The target is a bacterial DUF1858 domain-containing protein.

Target sequence: MSKQVFTKDMLISDILRIDIRLAPIFMSMGMNCLGCPASQFESLEQACMVHGQDPDYILTALQANYERFQKLDAEKSNEAEAEA

Starting binder sequence: SPKPSKTMKKLYKEVKKIYEEFKKKHPKKDKSPFEDILEMLEYFMYDEELSDKEAIFLILDAVKIMMKNNPEYKKDLQKIANILEDLLKEIDNN

Predicted complex (target, then binder):
Amino acid sequence: MSKQVFTKDMLISDILRIDIRLAPIFMSMGMNCLGCPASQFESLEQACMVHGQDPDYILTALQANYERFQKLDAEKSNEAEAEA
Amino acid sequence: SPKPSKTMKKLYKEVKKIYEEFKKKHPKKDKSPFEDILEMLEYFMYDEELSDKEAIFLILDAVKIMMKNNPEYKKDLQKIANILEDLLKEIDNN
């Protein structure tokens, strides 16, 4: 069972370091590039403020997708083991 | 599993149709929300990290975020959200 991993004070780069597959959430906020170096020092709360987003809503979306990715990764690991 | 899947190809075509209809009706409006969605779809069509189901969940969340901050696009973005939700139902029912 996944626990709450993300907080508003985390840097965008740290969130993406946990799972790069979360990048589309930031694109949907209006961040036009995944490698924008200036925004790598922004916290989630700061990025939400700049882009007019509710940080609690974004955290919810990040957590939900991360949990889906973890479940998928676990299923793939079980399938690979069963086929070996 | 060959990429892109039939599901992702169908989804891309439906979203592209909505984008083209939007361009005809609103030729001077900024089209970047739809272009961003198409870019996400192109990425996931060839990505082996996510299943179709997980990609569709992620894109649906992205579209909902776009709708909250782009009320002038809400009707057309809602069409895309409806397609994504319908696909999730089909996947769960099979």

Every structure and binding outcome here is predicted, and none has been measured.

The first design mutates binder alanine 62 to phenylalanine. In helix 3, Ala62 grazes target Pro24, Ile25 and Ser28. Is this variant predicted to bind worse than the starting design?

Result: Yes, worse. No reliable bound pose emerges, possibly because the ring needs more room than this site offers.

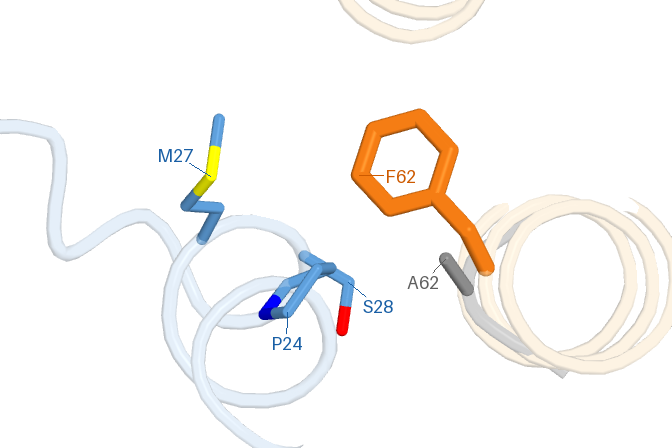
Alanine 62 to phenylalanine near target Pro24, Met27 and Ser28, with the old side chain gray, the new one orange and target residues blue. Each close-up shows one of several predicted models, with close polar atoms joined by dashes; a bond that most other predictions lack is treated as absent in the text.

Binder Leu58, in helix 3, rests against target Pro24, Ile25, Asn65 and Phe69. Is leucine 58 to isoleucine a help, a hindrance or neither?

Result: A large predicted help, and this becomes the running best. Ile58 keeps those contacts, reaches target Leu22 and makes a backbone hydrogen bond to Asn65. Binder Glu54 also meets target Phe69. The different branching may seat the helix better in this setting.

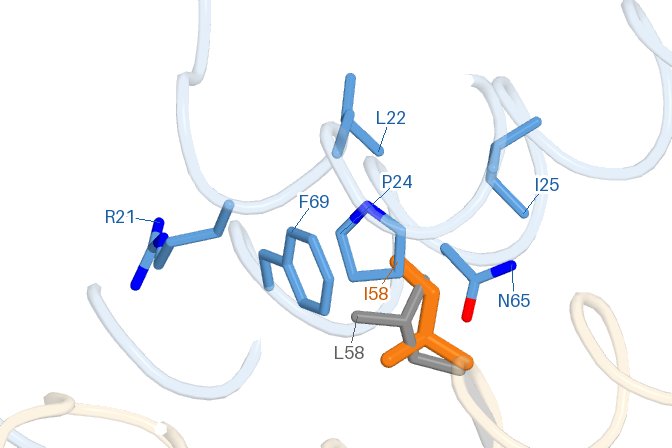
Leucine 58 to isoleucine among target Leu22, Pro24, Ile25, Asn65 and Phe69.

Binder Glu39, in helix 2, only brushes target Met27. Should glutamate 39 to aspartate go into affinity maturation?

Result: Optional; predicted binding is about the same, and the running best stands. The shorter Asp39 has no lasting target contact, suggesting that the original touch contributes little.

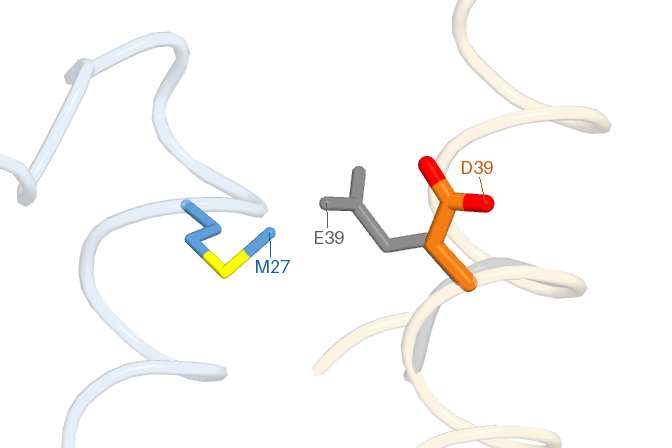
Glutamate 39 to aspartate near target Met27.

Binder Ile65, in helix 3, nestles among target Ile25, Ser28, Met29, Tyr57 and Ile58. How does isoleucine 65 to histidine rate: helps, hurts or neutral?

Result: It hurts predicted binding badly and is dropped. His65 retains only Tyr57, the binder shifts, and contacts with target Arg21, Arg68 and Phe69 are lost. A flat, polar ring probably suits this largely hydrophobic pocket poorly.

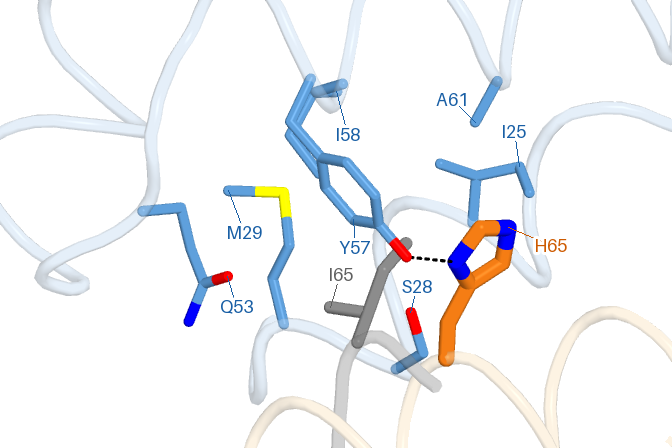
Isoleucine 65 to histidine among target Ile25, Ser28, Met29, Tyr57 and Ile58.

This design pairs two binder loop mutations, lysine 3 to tyrosine and serine 51 to arginine. Lys3 has no stable target contact, and Ser51 skims target Leu72. What does the pair do to the interaction?

Result: It tightens the predicted interaction, and both mutations join the running best. Arg51 lies against Leu72 and forms a salt bridge with target Glu75, while Tyr3 makes no lasting contact. Binder Asn69 gains a hydrogen bond to the target's His51 backbone, and binder Glu54 leaves target Arg68. Arginine's long stem and charged tip plausibly explain the gain, though neither mutation is tested alone.

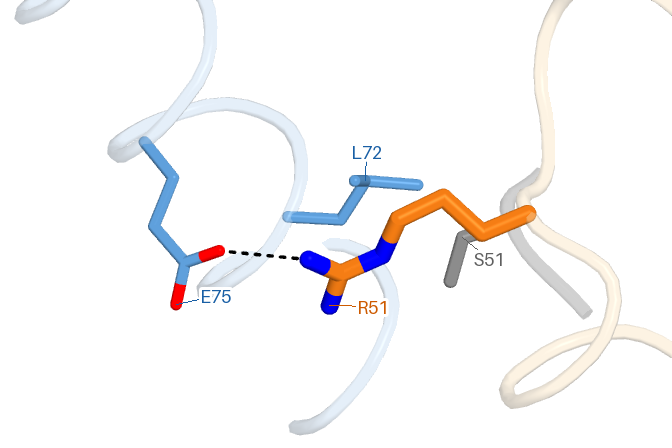
Serine 51 to arginine beside target Leu72 and Glu75.

Binder Ile58 touches target Leu22, Pro24, Ile25, Asn65 and Phe69. Is a design returning isoleucine 58 to leucine worth synthesizing for tighter binding?

Result: Probably not; predicted binding looks unchanged, so Ile58 stays. Leucine loses Leu22 but keeps the rest, including the backbone hydrogen bond. Isoleucine's earlier advantage may depend on the surrounding sequence, and the contacts do not fully explain it.

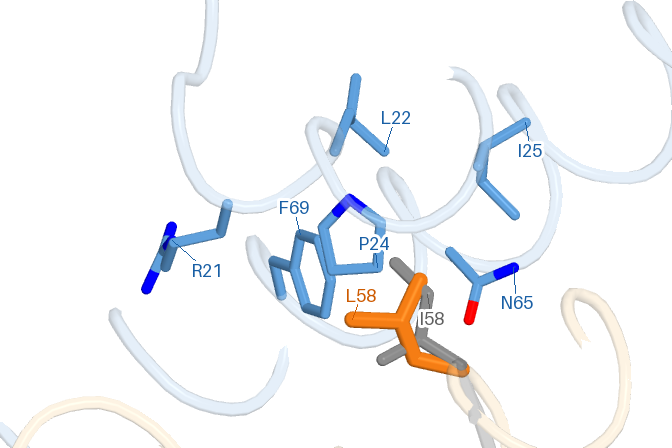
Isoleucine 58 to leucine among target Leu22, Pro24, Ile25, Asn65 and Phe69.

The next design combines phenylalanine 57 to glutamate with isoleucine 58 to leucine. In binder helix 3, Phe57 leans on target Arg68, while Ile58 occupies the patch around target Pro24 and Phe69. Is predicted binding worse than for the running best?

Result: No, they are comparable, and neither mutation is kept. Binder Glu57 and Asp61 form salt bridges with Arg68, but contacts with target Arg21, Leu22 and Ala61 disappear, as does binder Glu54's with Phe69. Gains and losses may cancel.

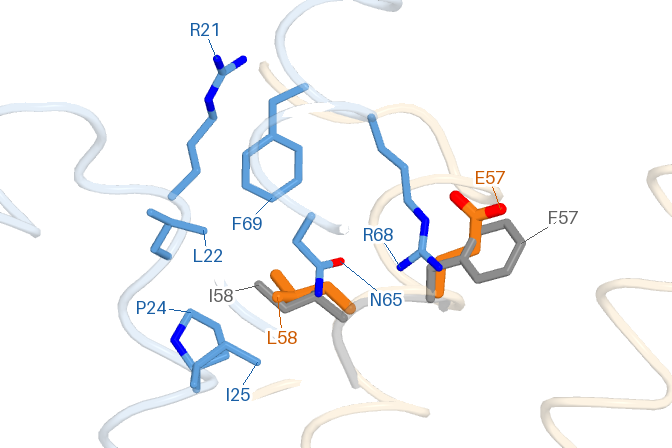
Phenylalanine 57 to glutamate and isoleucine 58 to leucine near target Pro24, Arg68 and Phe69.

Binder Asp36, in helix 2, grazes target Met27, and binder Arg51 engages target Leu72 and Glu75. What is the verdict on aspartate 36 to serine plus arginine 51 to glutamine?

Result: A predicted hindrance, so both are dropped. Ser36 still grazes Met27, and Gln51 keeps Leu72 but lacks the salt bridge. Hydrogen bonds to target His51 and Gln53 also vanish. The missing charge is a plausible cause, but the mutations' effects cannot be separated.

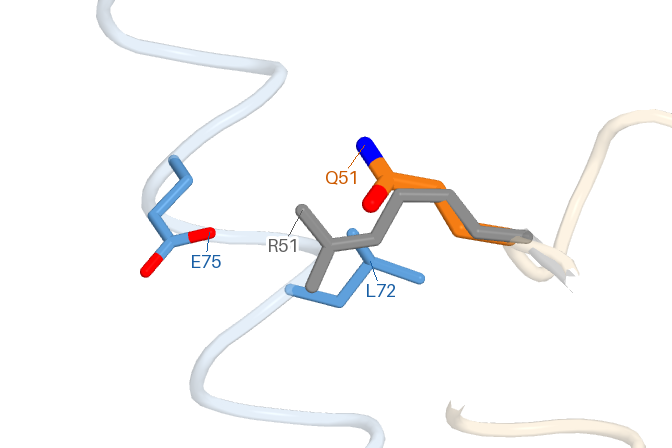
Arginine 51 to glutamine beside target Leu72 and Glu75.

In binder helix 3, Glu54 touches target Phe69 and Leu72, and Phe57 touches target Arg68. Should glutamate 54 to leucine with phenylalanine 57 to methionine go into affinity maturation?

Result: No; the pair is predicted to undermine binding. Leu54 keeps its neighbors and adds Arg68, which Met57 also touches. However, binder Glu49 loses target Arg21, and binder Ile65 loses target Met29. Extra hydrophobic contact here may cost fit elsewhere, though neither mutation alone can be blamed.

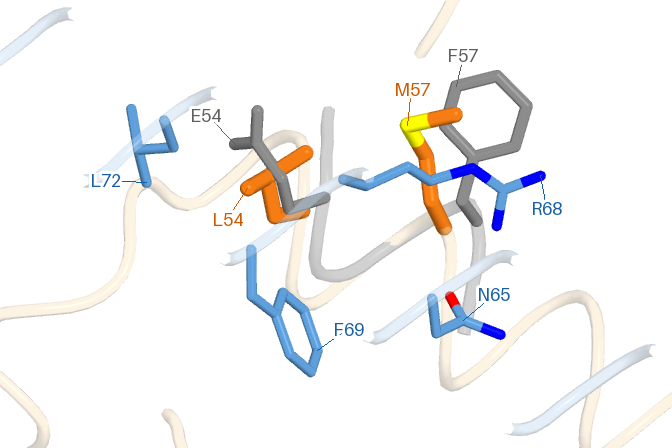
Glutamate 54 to leucine and phenylalanine 57 to methionine near target Arg68, Phe69 and Leu72.

Binder Phe57 lies along target Arg68. How does phenylalanine 57 to leucine rate on its own?

Result: Neutral in the prediction, so Phe57 stays. Leu57 holds the same contact, binder Leu50 reaches target Leu72, and binder Asp61 forms a salt bridge with Arg68. An aromatic ring appears unnecessary here.

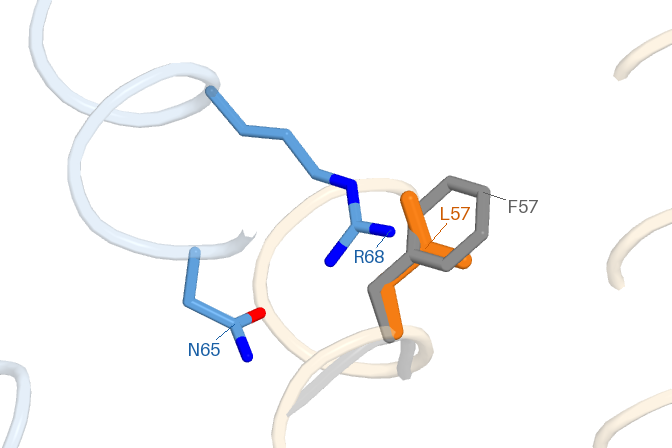
Phenylalanine 57 to leucine beside target Asn65 and Arg68.

Binder Asp61, in helix 3, touches target Ala61 and hydrogen-bonds to target Asn65. What does aspartate 61 to asparagine do to the interaction?

Result: It greatly loosens the predicted interaction and is dropped. Asn61 only brushes target Ile25 and Asn65, without the hydrogen bond, while binder Phe57 gains contact with Asn65. The amide may sit awkwardly here, but the contacts do not account for so large a drop.

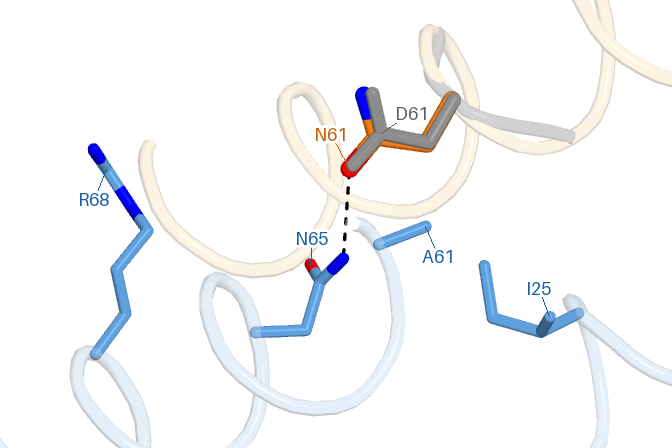
Aspartate 61 to asparagine near target Ile25, Ala61, Asn65 and Arg68.

In binder helix 3, Ala62 sits lightly against target Pro24, Ile25 and Ser28, and Asn69 hydrogen-bonds to the target's His51 backbone. Is alanine 62 to asparagine plus asparagine 69 to histidine worth synthesizing?

Result: No; it is predicted to bind far worse, with no trustworthy pose. Crowding at position 62 would fit the phenylalanine result, but disrupting Asn69's hydrogen bond could also contribute.

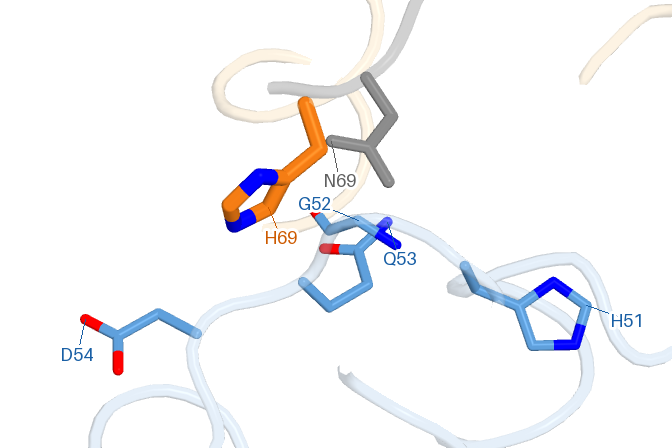
Asparagine 69 to histidine near target His51, Gly52, Gln53 and Asp54.

This design changes only binder phenylalanine 57 to glutamate, replacing the ring that rests on target Arg68. Is it predicted to bind worse than the running best?

Result: No, they are comparable, and Phe57 remains. Binder Glu57 and Asp61 again form salt bridges with Arg68, while contact with target Ala61 and binder Ile65's backbone hydrogen bond to target Gln53 are lost. Pairing charges here may bring little net gain because water competes for them.

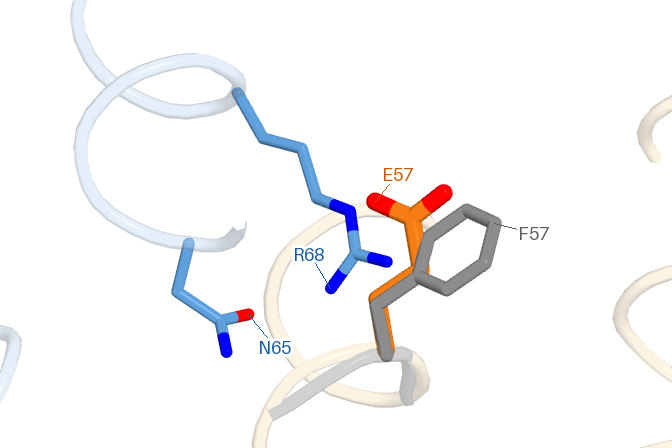
Phenylalanine 57 to glutamate beside target Asn65 and Arg68.

Binder Lys68, in helix 3, lies against target Tyr57. Is lysine 68 to leucine a help, a hindrance or neither?

Result: Neither, as modelled, and Lys68 stays. Leu68 also rests on Tyr57, and binder Glu54 regains target Arg68. The tyrosine probably needs only a hydrocarbon surface, which both side chains provide.

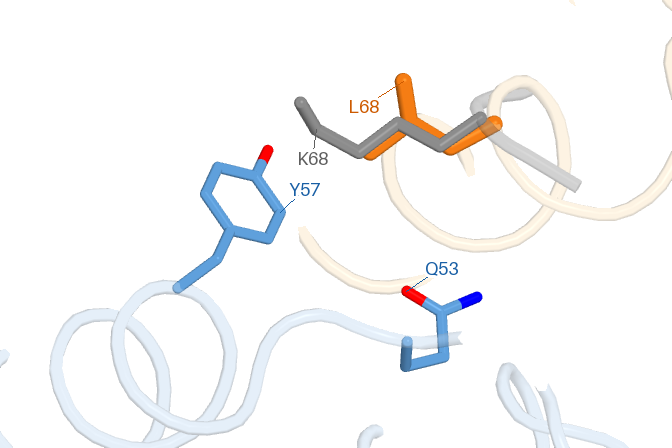
Lysine 68 to leucine near target Gln53 and Tyr57.

Binder Glu48, in the loop before helix 3, just reaches target Lys76. Should glutamate 48 to leucine go into affinity maturation?

Result: No; it is predicted to weaken binding. Leu48 meets target Ile20, but binder Glu49 loses target Arg21 and Lys76, and binder Leu50 loses target Phe69. Binder Arg51 also comes close to the like-charged target Arg21. The new hydrophobic contact seems to draw the loop out of a better arrangement.

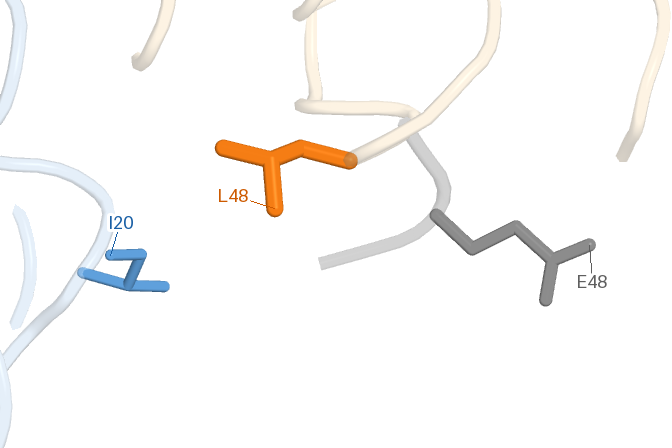
Glutamate 48 to leucine near target Ile20, with the old binder overlaid on the new pose.

Binder loop residue Glu49 touches target Arg21 and makes a backbone hydrogen bond to target Lys76, while binder Phe57 touches target Arg68. How does glutamate 49 to aspartate with phenylalanine 57 to leucine rate?

Result: Neutral for predicted binding, and neither is carried forward. Asp49 loses Arg21 but keeps the hydrogen bond, and Leu57 keeps Arg68. Since Leu57 alone is also neutral, shortening residue 49 apparently costs little.

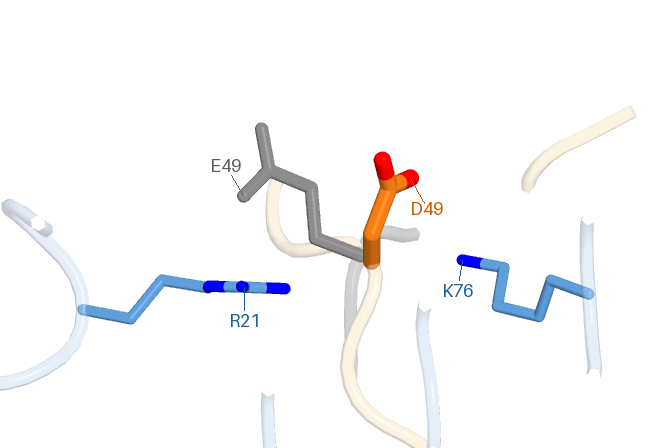
Glutamate 49 to aspartate near target Arg21 and Lys76.

Binder Asp61 contacts target Ala61 and hydrogen-bonds to target Asn65. What does aspartate 61 to serine do to the interaction?

Result: Nothing notable; the predicted interaction holds, and Asp61 stays. Ser61 preserves the hydrogen bond, and binder Phe57 gains target Ala64 and Asn65. A negative charge therefore seems dispensable, so its loss alone cannot explain the asparagine result.

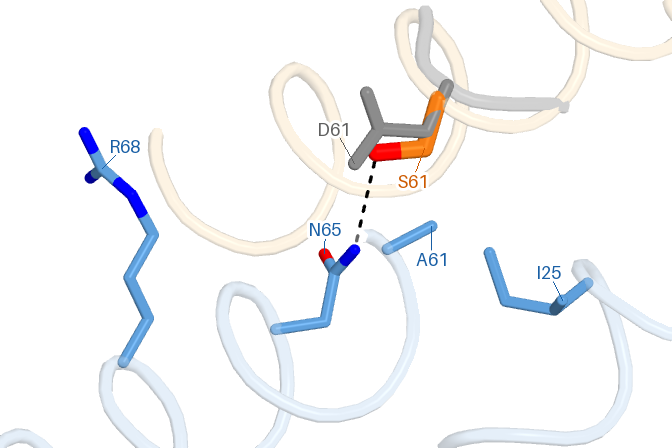
Aspartate 61 to serine near target Ile25, Ala61, Asn65 and Arg68.

Another design mutates binder aspartate 61 to tyrosine, again replacing the partner of target Ala61 and Asn65. Is it worth synthesizing for tighter binding?

Result: Probably not; predicted binding looks unchanged, and the running best stands. Tyr61 gives up the hydrogen bond but spreads across target Tyr57, Ala61 and Ala64, while binder Phe57 gains target Ala64 and Asn65. Packing may substitute for the bond, whereas asparagine supplies neither well.

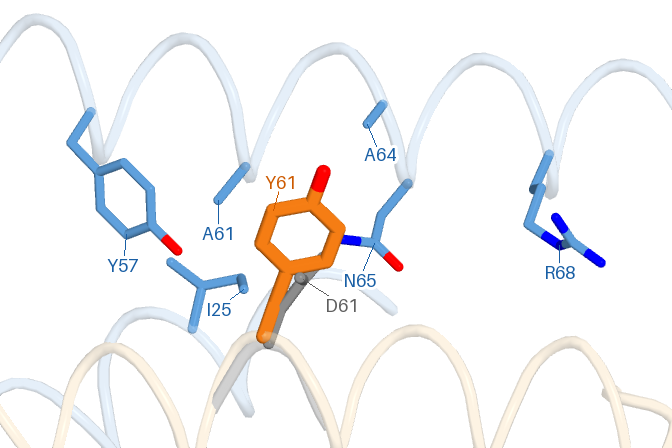
Aspartate 61 to tyrosine near target Tyr57, Ala61, Ala64 and Asn65.

The best design overall carries lysine 3 to tyrosine, serine 51 to arginine and leucine 58 to isoleucine. It is predicted to bind far better than the start, and its interface is modelled with confidence.

Final binder sequence: SPYPSKTMKKLYKEVKKIYEEFKKKHPKKDKSPFEDILEMLEYFMYDEELRDKEAIFIILDAVKIMMKNNPEYKKDLQKIANILEDLLKEIDNN

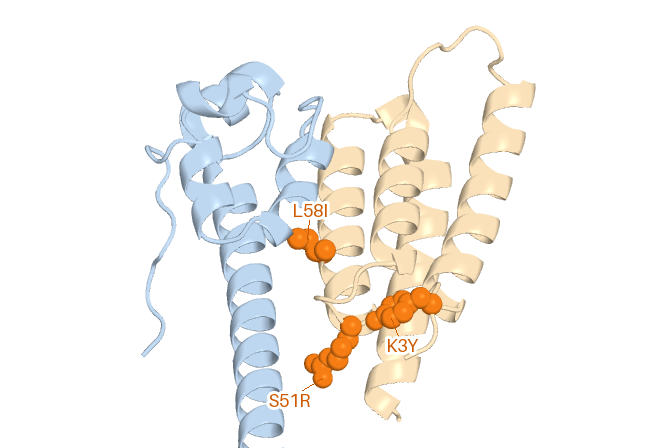
The final complex, with the target pale blue, the binder pale orange and side chains that differ from the start as orange spheres.

For this target, the predictions favor a binder anchored by branched hydrophobic side chains on helix 3. Binder Ile65 fills the pocket around target Ile25, Met29 and Tyr57. Position 58 covers target Pro24, Ile25 and Phe69, with isoleucine the safer choice and leucine comparable once Tyr3 and Arg51 are present. Binder Met40, Phe44, Leu50 and Met66 add packing, though their alternatives are untested.

Around that core, the predictions favor binder Arg51 facing target Glu75 and Asn69 facing the target's His51 backbone, although both are tested only in paired mutations. Binder position 61 seems to need either a hydrogen bond to target Asn65 or broad packing. Position 57 accepts phenylalanine, leucine or glutamate, and position 68 accepts lysine or leucine.

On the binder, the predictions argue against histidine at 65, asparagine at 61, anything bulky in place of Ala62, leucine at 48, and Leu54 combined with Met57.